# Mutating a nanobody against a retrotransposon polyprotein

The starting design is a 120-residue nanobody (VHH) set against a portion of the retrovirus-related Pol polyprotein from transposon TNT 1-94, from Triticinae. All structures and binding changes here are computed, and none is confirmed by measurement.

Target sequence: MALRSKLDDIKKLDSSAITYFNKIKVLADTLTSIGRPLSDEEFASYVIKGLDAEYDNLAEAVHNAKPPLPPHELFSRLLFTEQRIEA

Starting nanobody: QVQLQESGGGLVQAGGSLRLSCAASGSTSGIAYVGWYRQAPGKEREQVAGIFSNGLLLYADSVKGRFTISRDNDTVYLQMNSLKPEDTAVYYCAAFTRNPASGRRTRIYWGQGTQVTVSS

The two are predicted to dock like this:
């Protein structure tokens, strides 16, 4: 419960995509180590939840992905989207 | 500035192994993430594996259990075992650094690539 509560509170705001994703992945890996792994869908949901409105197109793409995006693909898309927004 | 030099590519038969190296030089203290990417003819460049500065790892599902990424100082390695013809591609390393002026922007430095060819 505490780990999932921490996940709900993480927001990207002015941090880099690398820093943001790393914070979430640390907690996700901790959940795995205690026998409570996140599904790809759950992991993606936490990543999207902490993004602001500039990322709405990414959030929609992630929501519609079938099957859910695995973490490495989600990270690539987050990095790419950040580059486009800040350009 | 960061410069990256890939090495270790070559021709290998299916089932074989190769070890790629990505040596970083220049202003390396700001590197937050190093990724290995590959691009096969006619396909988009895709991420294969990556390592964060705190040691966390990412792998594409297609290479999990066969490829291992590791780091020793400023050199990142990709050990590729049980190679398949579909692993044939040019492999690139990329270093992702923080922009010191903004803290939000990521700067990306690419190596020149190393060819990996897996014959059946």
């Amino acid at each position: 419960m505490a780990l999932r509560s921490k996940l709900d509170d993480i927001k990207k705001l002015d941090s880099s995509a690398i820093t943001y994703f790393n914070k979430i992945k640390v907690l996700a890996d901790t959940l795995t180590s205690i026998g409570r792994p996140l599904s790809d869908e759950e992991f993606a949901s936490y990543v999207i939840k902490g993004l602001d409105a500039e990322y709405d197109n990414l959030a929609e793409a992630v929501h519609n992905a079938k099957p859910p995006l695995p973490p490495h693909e989600l990270f690539s898309r987050l990095l790419f989207t950040e580059q486009r927004i800040e350009a | 500035q960061v410069q990256l030099q890939e090495s270790g590519g070559g021709l290998v038969q299916a089932g074989g192994s190769l070890r790629l190296s990505c040596a970083a030089s220049g202003s390396t203290s700001g590197i937050a993430y190093v990724g290995w990417y590959r691009q096969a003819p006619g396909k988009e460049r895709e991420q294969v594996a990556g390592i964060f500065s705190n040691g966390l790892l990412l792998y594409a599902d297609s290479v999990k259990g066969r490829f291992t990424i590791s780091r020793d100082n400023d050199t990142v390695y990709l050990q590729m075992n049980s190679l398949k013809p579909e692993d044939t591609a040019v492999y690139y390393c990329a270093a992702f650094t923080r922009n010191p002026a903004s803290g939000r922007r990521t700067r990306i430095y690419w190596g020149q690539g190393t060819q990996v060819t897996v014959s059946s």

Residues are numbered sequentially along each chain, without an antibody numbering scheme.

The nanobody sits on a largely helical surface. Tyr33 in CDR1 and Phe52 in CDR2 rest on target Ile18 and Phe75, while other CDR2 residues reach target Asn22, Lys25, Val26 and His72. CDR3 spans target Ile18, Leu79, Glu82, Gln83, Glu86 and the loop around Asp14.

Each round mutates the baseline, the best nanobody so far, and is compared with it.

## Round 1: Y33Q+N54D

Here's what Y33Q+N54D is predicted to do: it lowers affinity sharply. In the baseline, Tyr33 lies against target Ile18 and Phe75, and Asn54 hydrogen-bonds to target Asn22. The mutant cannot be placed reliably, so its contacts are unknown. Losing an aromatic ring, adding a charge or both could be responsible. The baseline stands.

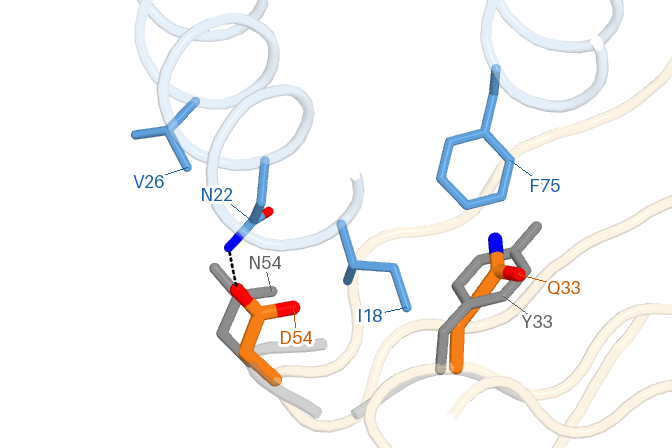
Y33Q+N54D near target Ile18, Asn22 and Phe75, with old side chains in gray, new ones in orange and target residues in blue. These views use one predicted model apiece and draw its polar contacts as dashes; the text follows the consensus of the predictions, so the two can differ.

## Round 2: Y33I+R98T+R104H

Y33I+R98T+R104H is computed to be strongly unfavorable for binding, and is dropped. Ile33 still meets target Ile18 and Phe75, though without a ring's broad face. In CDR3, Thr98 only grazes the target, as Arg98 does, and His104 gives up the arginine's salt bridge to target Glu54. Their separate costs cannot be told apart.

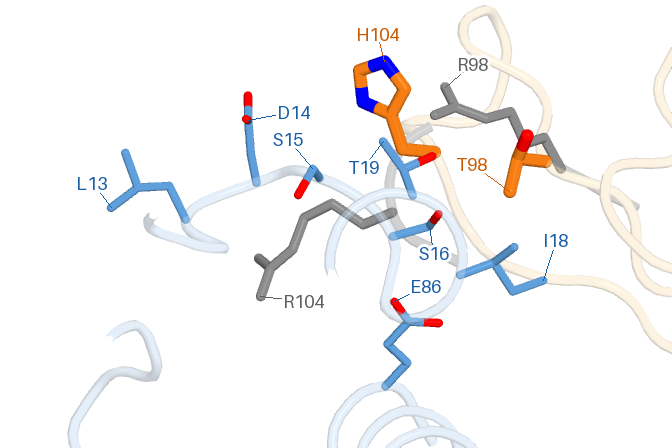
R104H and R98T near target Asp14, Ser16, Ile18 and Thr19.

## Round 3: R104K

With R104K, the modelled binder appears to bind about as tightly. Arg104 lies on target Asp14 and pairs with Glu54, but also sits near positively charged Lys12. Lys104 leaves these neighbors and merely brushes target Glu86. Perhaps the lost attraction and lost repulsion cancel, or the salt bridge contributes little. The baseline keeps arginine.

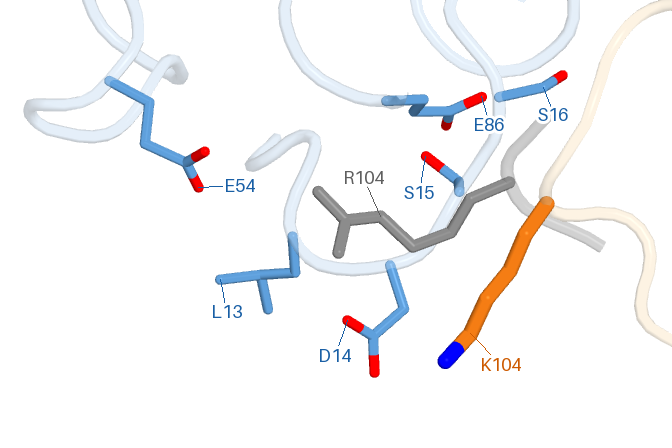
R104K with target Asp14, Glu54 and Glu86.

## Round 4: F52E

Predicted binding deteriorates greatly after F52E. The nanobody's Phe52 nestles among target Ile18, Phe21, Asn22 and Phe75, whereas the glutamate variant finds no dependable position. Burying a charge in this mostly nonpolar patch would mean shedding water with little in return, a likely reason for the loss. Phe52 stays.

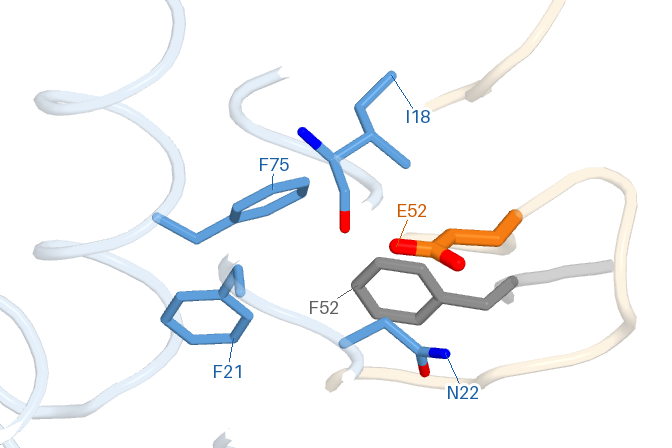
F52E beside target Ile18, Phe21, Asn22 and Phe75.

## Round 5: N54L+Y59E+R98N

N54L+Y59E+R98N lowers predicted affinity by a wide margin. Leu54 cannot make the asparagine's hydrogen bond to target Asn22, and the nanobody's Phe52 slips off target Phe21. Glu59 preserves the backbone hydrogen bond to target His72, and Asn98 gains a bond to target Ser16. That new bond evidently fails to offset the other changes, and the set is discarded.

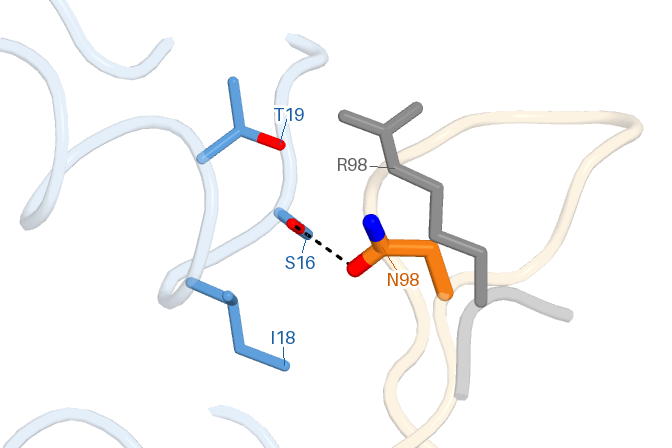
R98N with target Ser16, Ile18 and Thr19.

## Round 6: G103P

G103P is predicted to be favorable for binding and enters the baseline. Glycine and proline alike only skim target Asp14, Ser15 and Ser16 from this CDR3 position, but neighboring Arg104 gains contact with target Glu86. Proline restricts the backbone where glycine leaves it flexible, so it may hold the loop in a shape suited to binding.

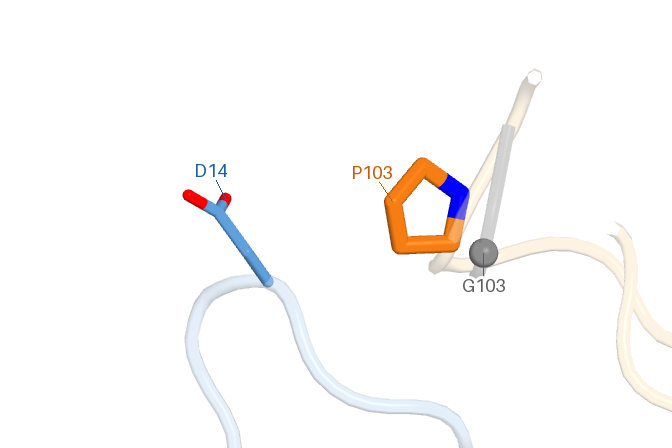
G103P next to target Asp14.

## Round 7: L57G+Y59F+R104Q

With L57G+Y59F+R104Q, the binder is expected to bind less tightly, so the baseline holds. In CDR2, position 57 still grazes target Lys25, and Phe59 keeps the backbone bond to target His72. Gln104 stays on target Asp14 but loses Glu54 and Glu86, while the nanobody's Ile108 leaves target Gln83. Removing a positive charge among acidic residues could hurt, as could loosening CDR2 with glycine.

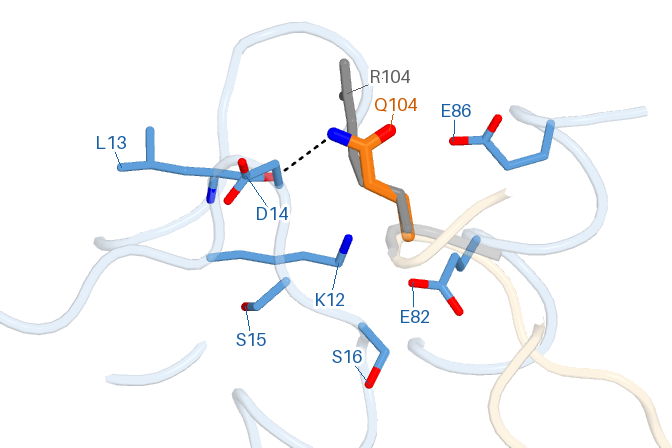
R104Q with target Lys12, Asp14 and Glu86.

## Round 8: F52I+L56V+P103H

Modelled binding falls steeply after F52I+L56V+P103H, and none is kept. Ile52 only brushes the patch that phenylalanine fills, and the shorter Val56 loses leucine's hold on target Lys25 and Val26. His103 skims the same target loop as proline. Contacts shift elsewhere too, with the nanobody's Phe96 leaving target Ile18 and its Trp110 reaching target Phe80. Poorer CDR2 packing is a plausible cause.

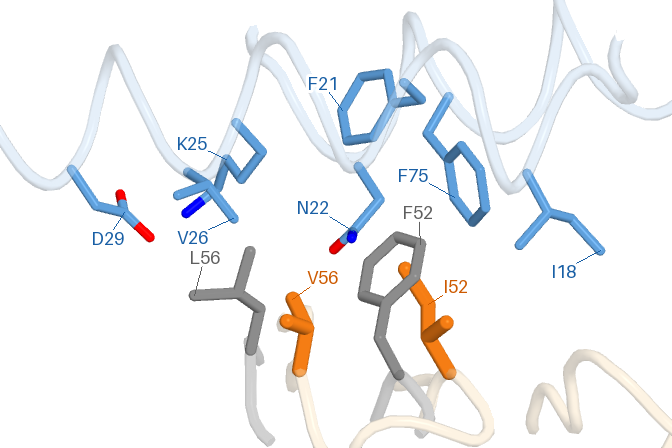
F52I+L56V facing target Ile18, Phe21, Lys25, Val26 and Phe75.

## Round 9: A32L+L57T+S102N

Here's what A32L+L57T+S102N does in the prediction: it raises affinity, and all three join the baseline. Ala32 rests on target Ile18, whereas Leu32 touches that area only lightly. Thr57 grazes target Lys25 as leucine does, and Asn102 just reaches target Glu86, where serine has no lasting partner. The nanobody's Arg105 gains contact with Glu86, but its Thr106 loses hydrogen bonds to target Glu82 and Gln83. These contacts do not clearly explain the gain.

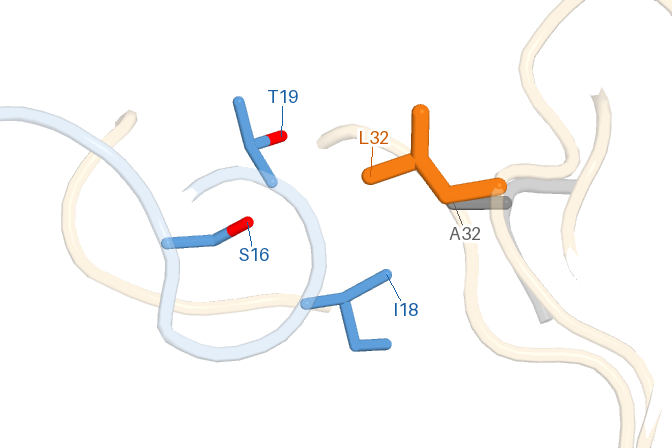
A32L near target Ser16, Ile18 and Thr19.

## Round 10: F96Y+R105K

F96Y+R105K is favorable for computed binding and becomes the baseline. In CDR3, Tyr96 preserves phenylalanine's packing on target Ile18 and Leu79. Lys105 retains arginine's contact and hydrogen bond with target Glu86, and also lies against Glu82, an acidic setting that suits its charge. Framework Gln47 gains a hydrogen bond to target Ser76, and Arg104 no longer crowds target Lys12. Either mutation, or both, may drive the gain.

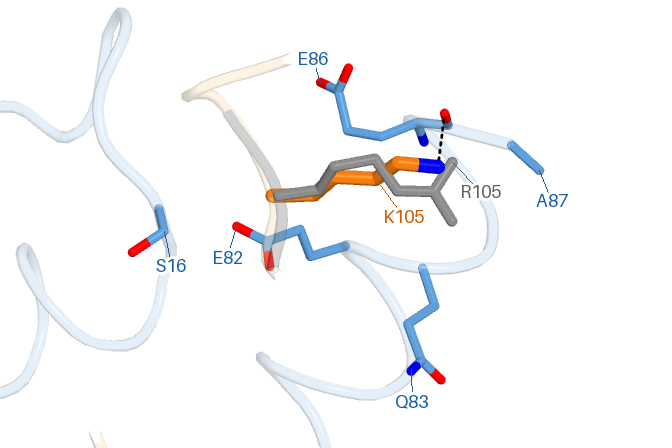
R105K alongside target Glu82, Gln83 and Glu86.

## Round 11: F52I

With F52I alone, the modelled binder appears to bind far less tightly. Ile52 keeps target Asn22 but loses Ile18, Phe21 and Phe75. Nearby, the nanobody's Leu56 leaves target Val26 and its Leu58 leaves target Lys25. Being hydrophobic seems insufficient here: the flat ring probably fills the patch and helps seat CDR2. Phe52 remains.

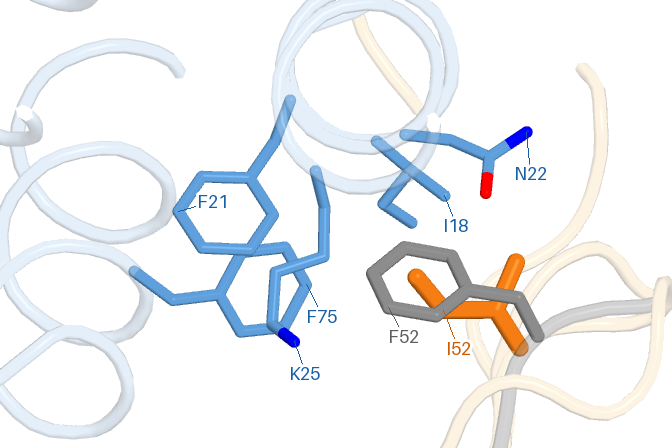
F52I amid target Ile18, Phe21, Asn22 and Phe75.

## Round 12: Y33N

Predicted binding weakens drastically after Y33N, which is set aside. Asn33 still touches target Ile18 and Phe75, but a small polar amide probably covers them less well than tyrosine. In CDR3, Asn102 and Arg104 also lose their links to target Glu86.

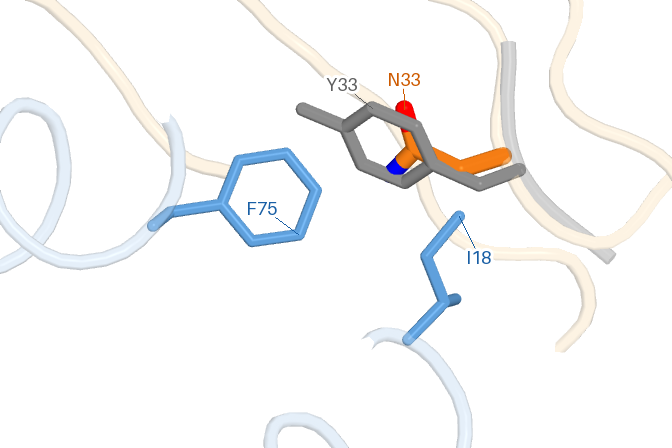
Y33N against target Ile18 and Phe75.

## Round 13: Y33M

Y33M lowers computed affinity heavily, leaving the baseline unchanged. Met33 is nonpolar and also meets target Ile18 and Phe75, yet the nanobody's Phe52 loses Phe75 and its Tyr59 loses the backbone bond to target His72. With both asparagine and methionine falling short, tyrosine's size and rigid shape seem to matter more than simply reaching the same partners.

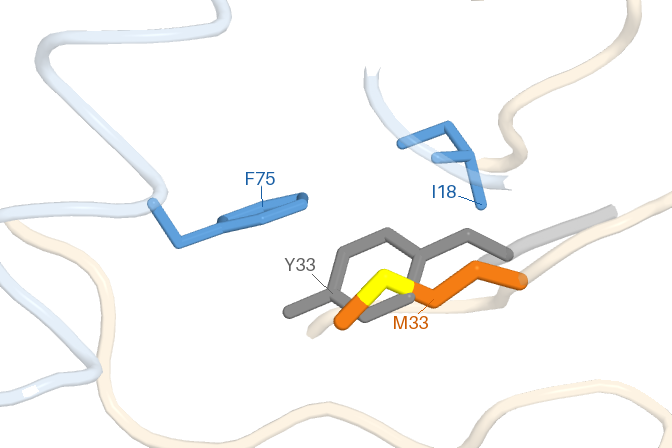
Y33M against target Ile18 and Phe75.

## Round 14: F52H+L56N

F52H+L56N is predicted to be highly unfavorable for binding and is not adopted. His52 has a smaller, more polar ring that retains only target Asn22. Asn56 trades packing on target Lys25 and Val26 for a hydrogen bond to Asn22, while the nanobody's Asn54 loses its own bond to that residue. The likely result is less nonpolar burial with little polar compensation.

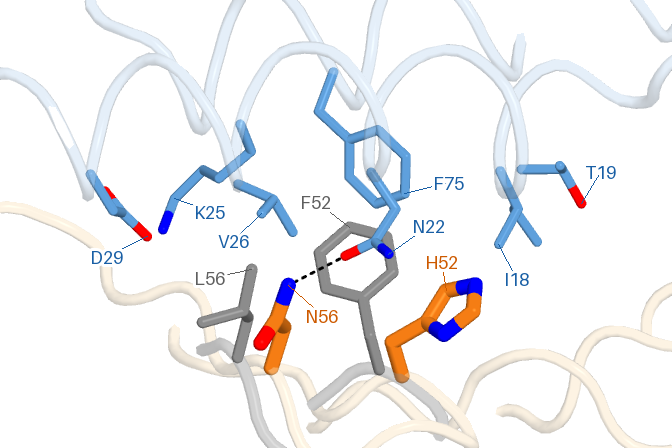
F52H+L56N near target Ile18, Asn22, Lys25, Val26 and Phe75.

## Round 15: F52Y

With F52Y, the binder is expected to bind less tightly, though the loss is milder than with isoleucine. Tyr52 holds target Ile18, Asn22 and Phe75 but misses Phe21. The nanobody's Thr57 and Tyr59 lose backbone bonds to target Lys25 and His72, respectively. The added hydroxyl may fit poorly and nudge CDR2 aside. Phenylalanine is retained.

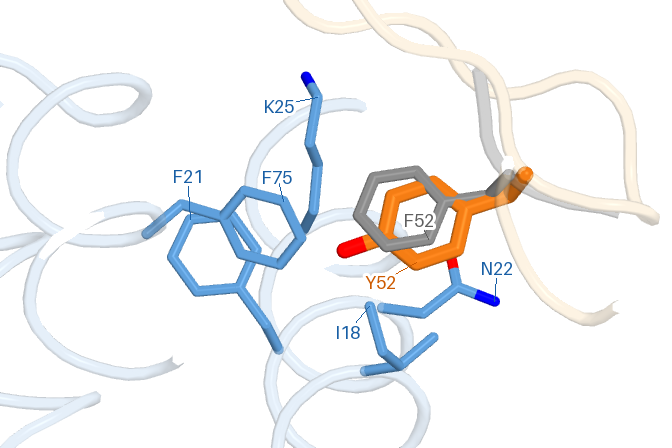
F52Y among target Ile18, Phe21, Asn22 and Phe75.

## Round 16: L58Y

Computed binding deteriorates severely after L58Y, so leucine stays. Tyr58 keeps leucine's contacts with target Phe21, Lys25 and Phe75, and adds packing and hydrogen bonds at Pro71 and His72. However, the nanobody's Phe52 loses target Phe21, and its Tyr59 loses the bond to His72. The bulkier side chain probably gains contacts at its neighbors' expense.

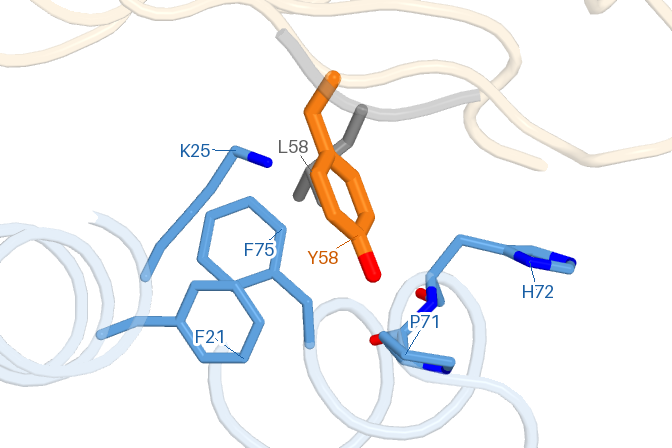
L58Y with target Phe21, Lys25, Pro71, His72 and Phe75.

## What the predictions favor

The best design is the round 10 baseline, carrying A32L+L57T+F96Y+S102N+G103P+R105K. It is predicted to bind far better than the starting nanobody, and its interface is modelled with confidence.

Final nanobody: QVQLQESGGGLVQAGGSLRLSCAASGSTSGILYVGWYRQAPGKEREQVAGIFSNGLTLYADSVKGRFTISRDNDTVYLQMNSLKPEDTAVYYCAAYTRNPANPRKTRIYWGQGTQVTVSS

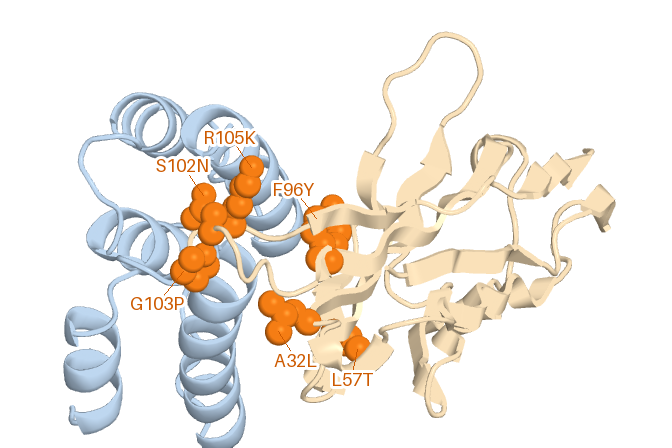
The final complex, with the target in pale blue, the nanobody in pale orange and side chains that differ from the start as orange spheres.

The predictions favor close-fitting nonpolar side chains over target Ile18, Phe21 and Phe75. On the nanobody, that means tyrosine at 33, phenylalanine at 52 and leucine at 58, each supported by single mutations. Leu56 on target Val26, Asn54 bonded to target Asn22 and an aromatic residue at 96 complete this face, though their individual roles are less certain.

Toward target Asp14, Glu54, Glu82 and Glu86, the preferred CDR3 carries positive charges at 104 and 105, preceded by proline at 103. Proline is the only gain isolated by a single mutation, and in the final model its backbone hydrogen-bonds to that of target Ser16.

The changes to avoid are removing the ring at nanobody position 33, putting charged, more polar or nonaromatic side chains at 52, and adding tyrosine's bulk at 58. Extra contacts seem a poor bargain when they disturb the packing around them.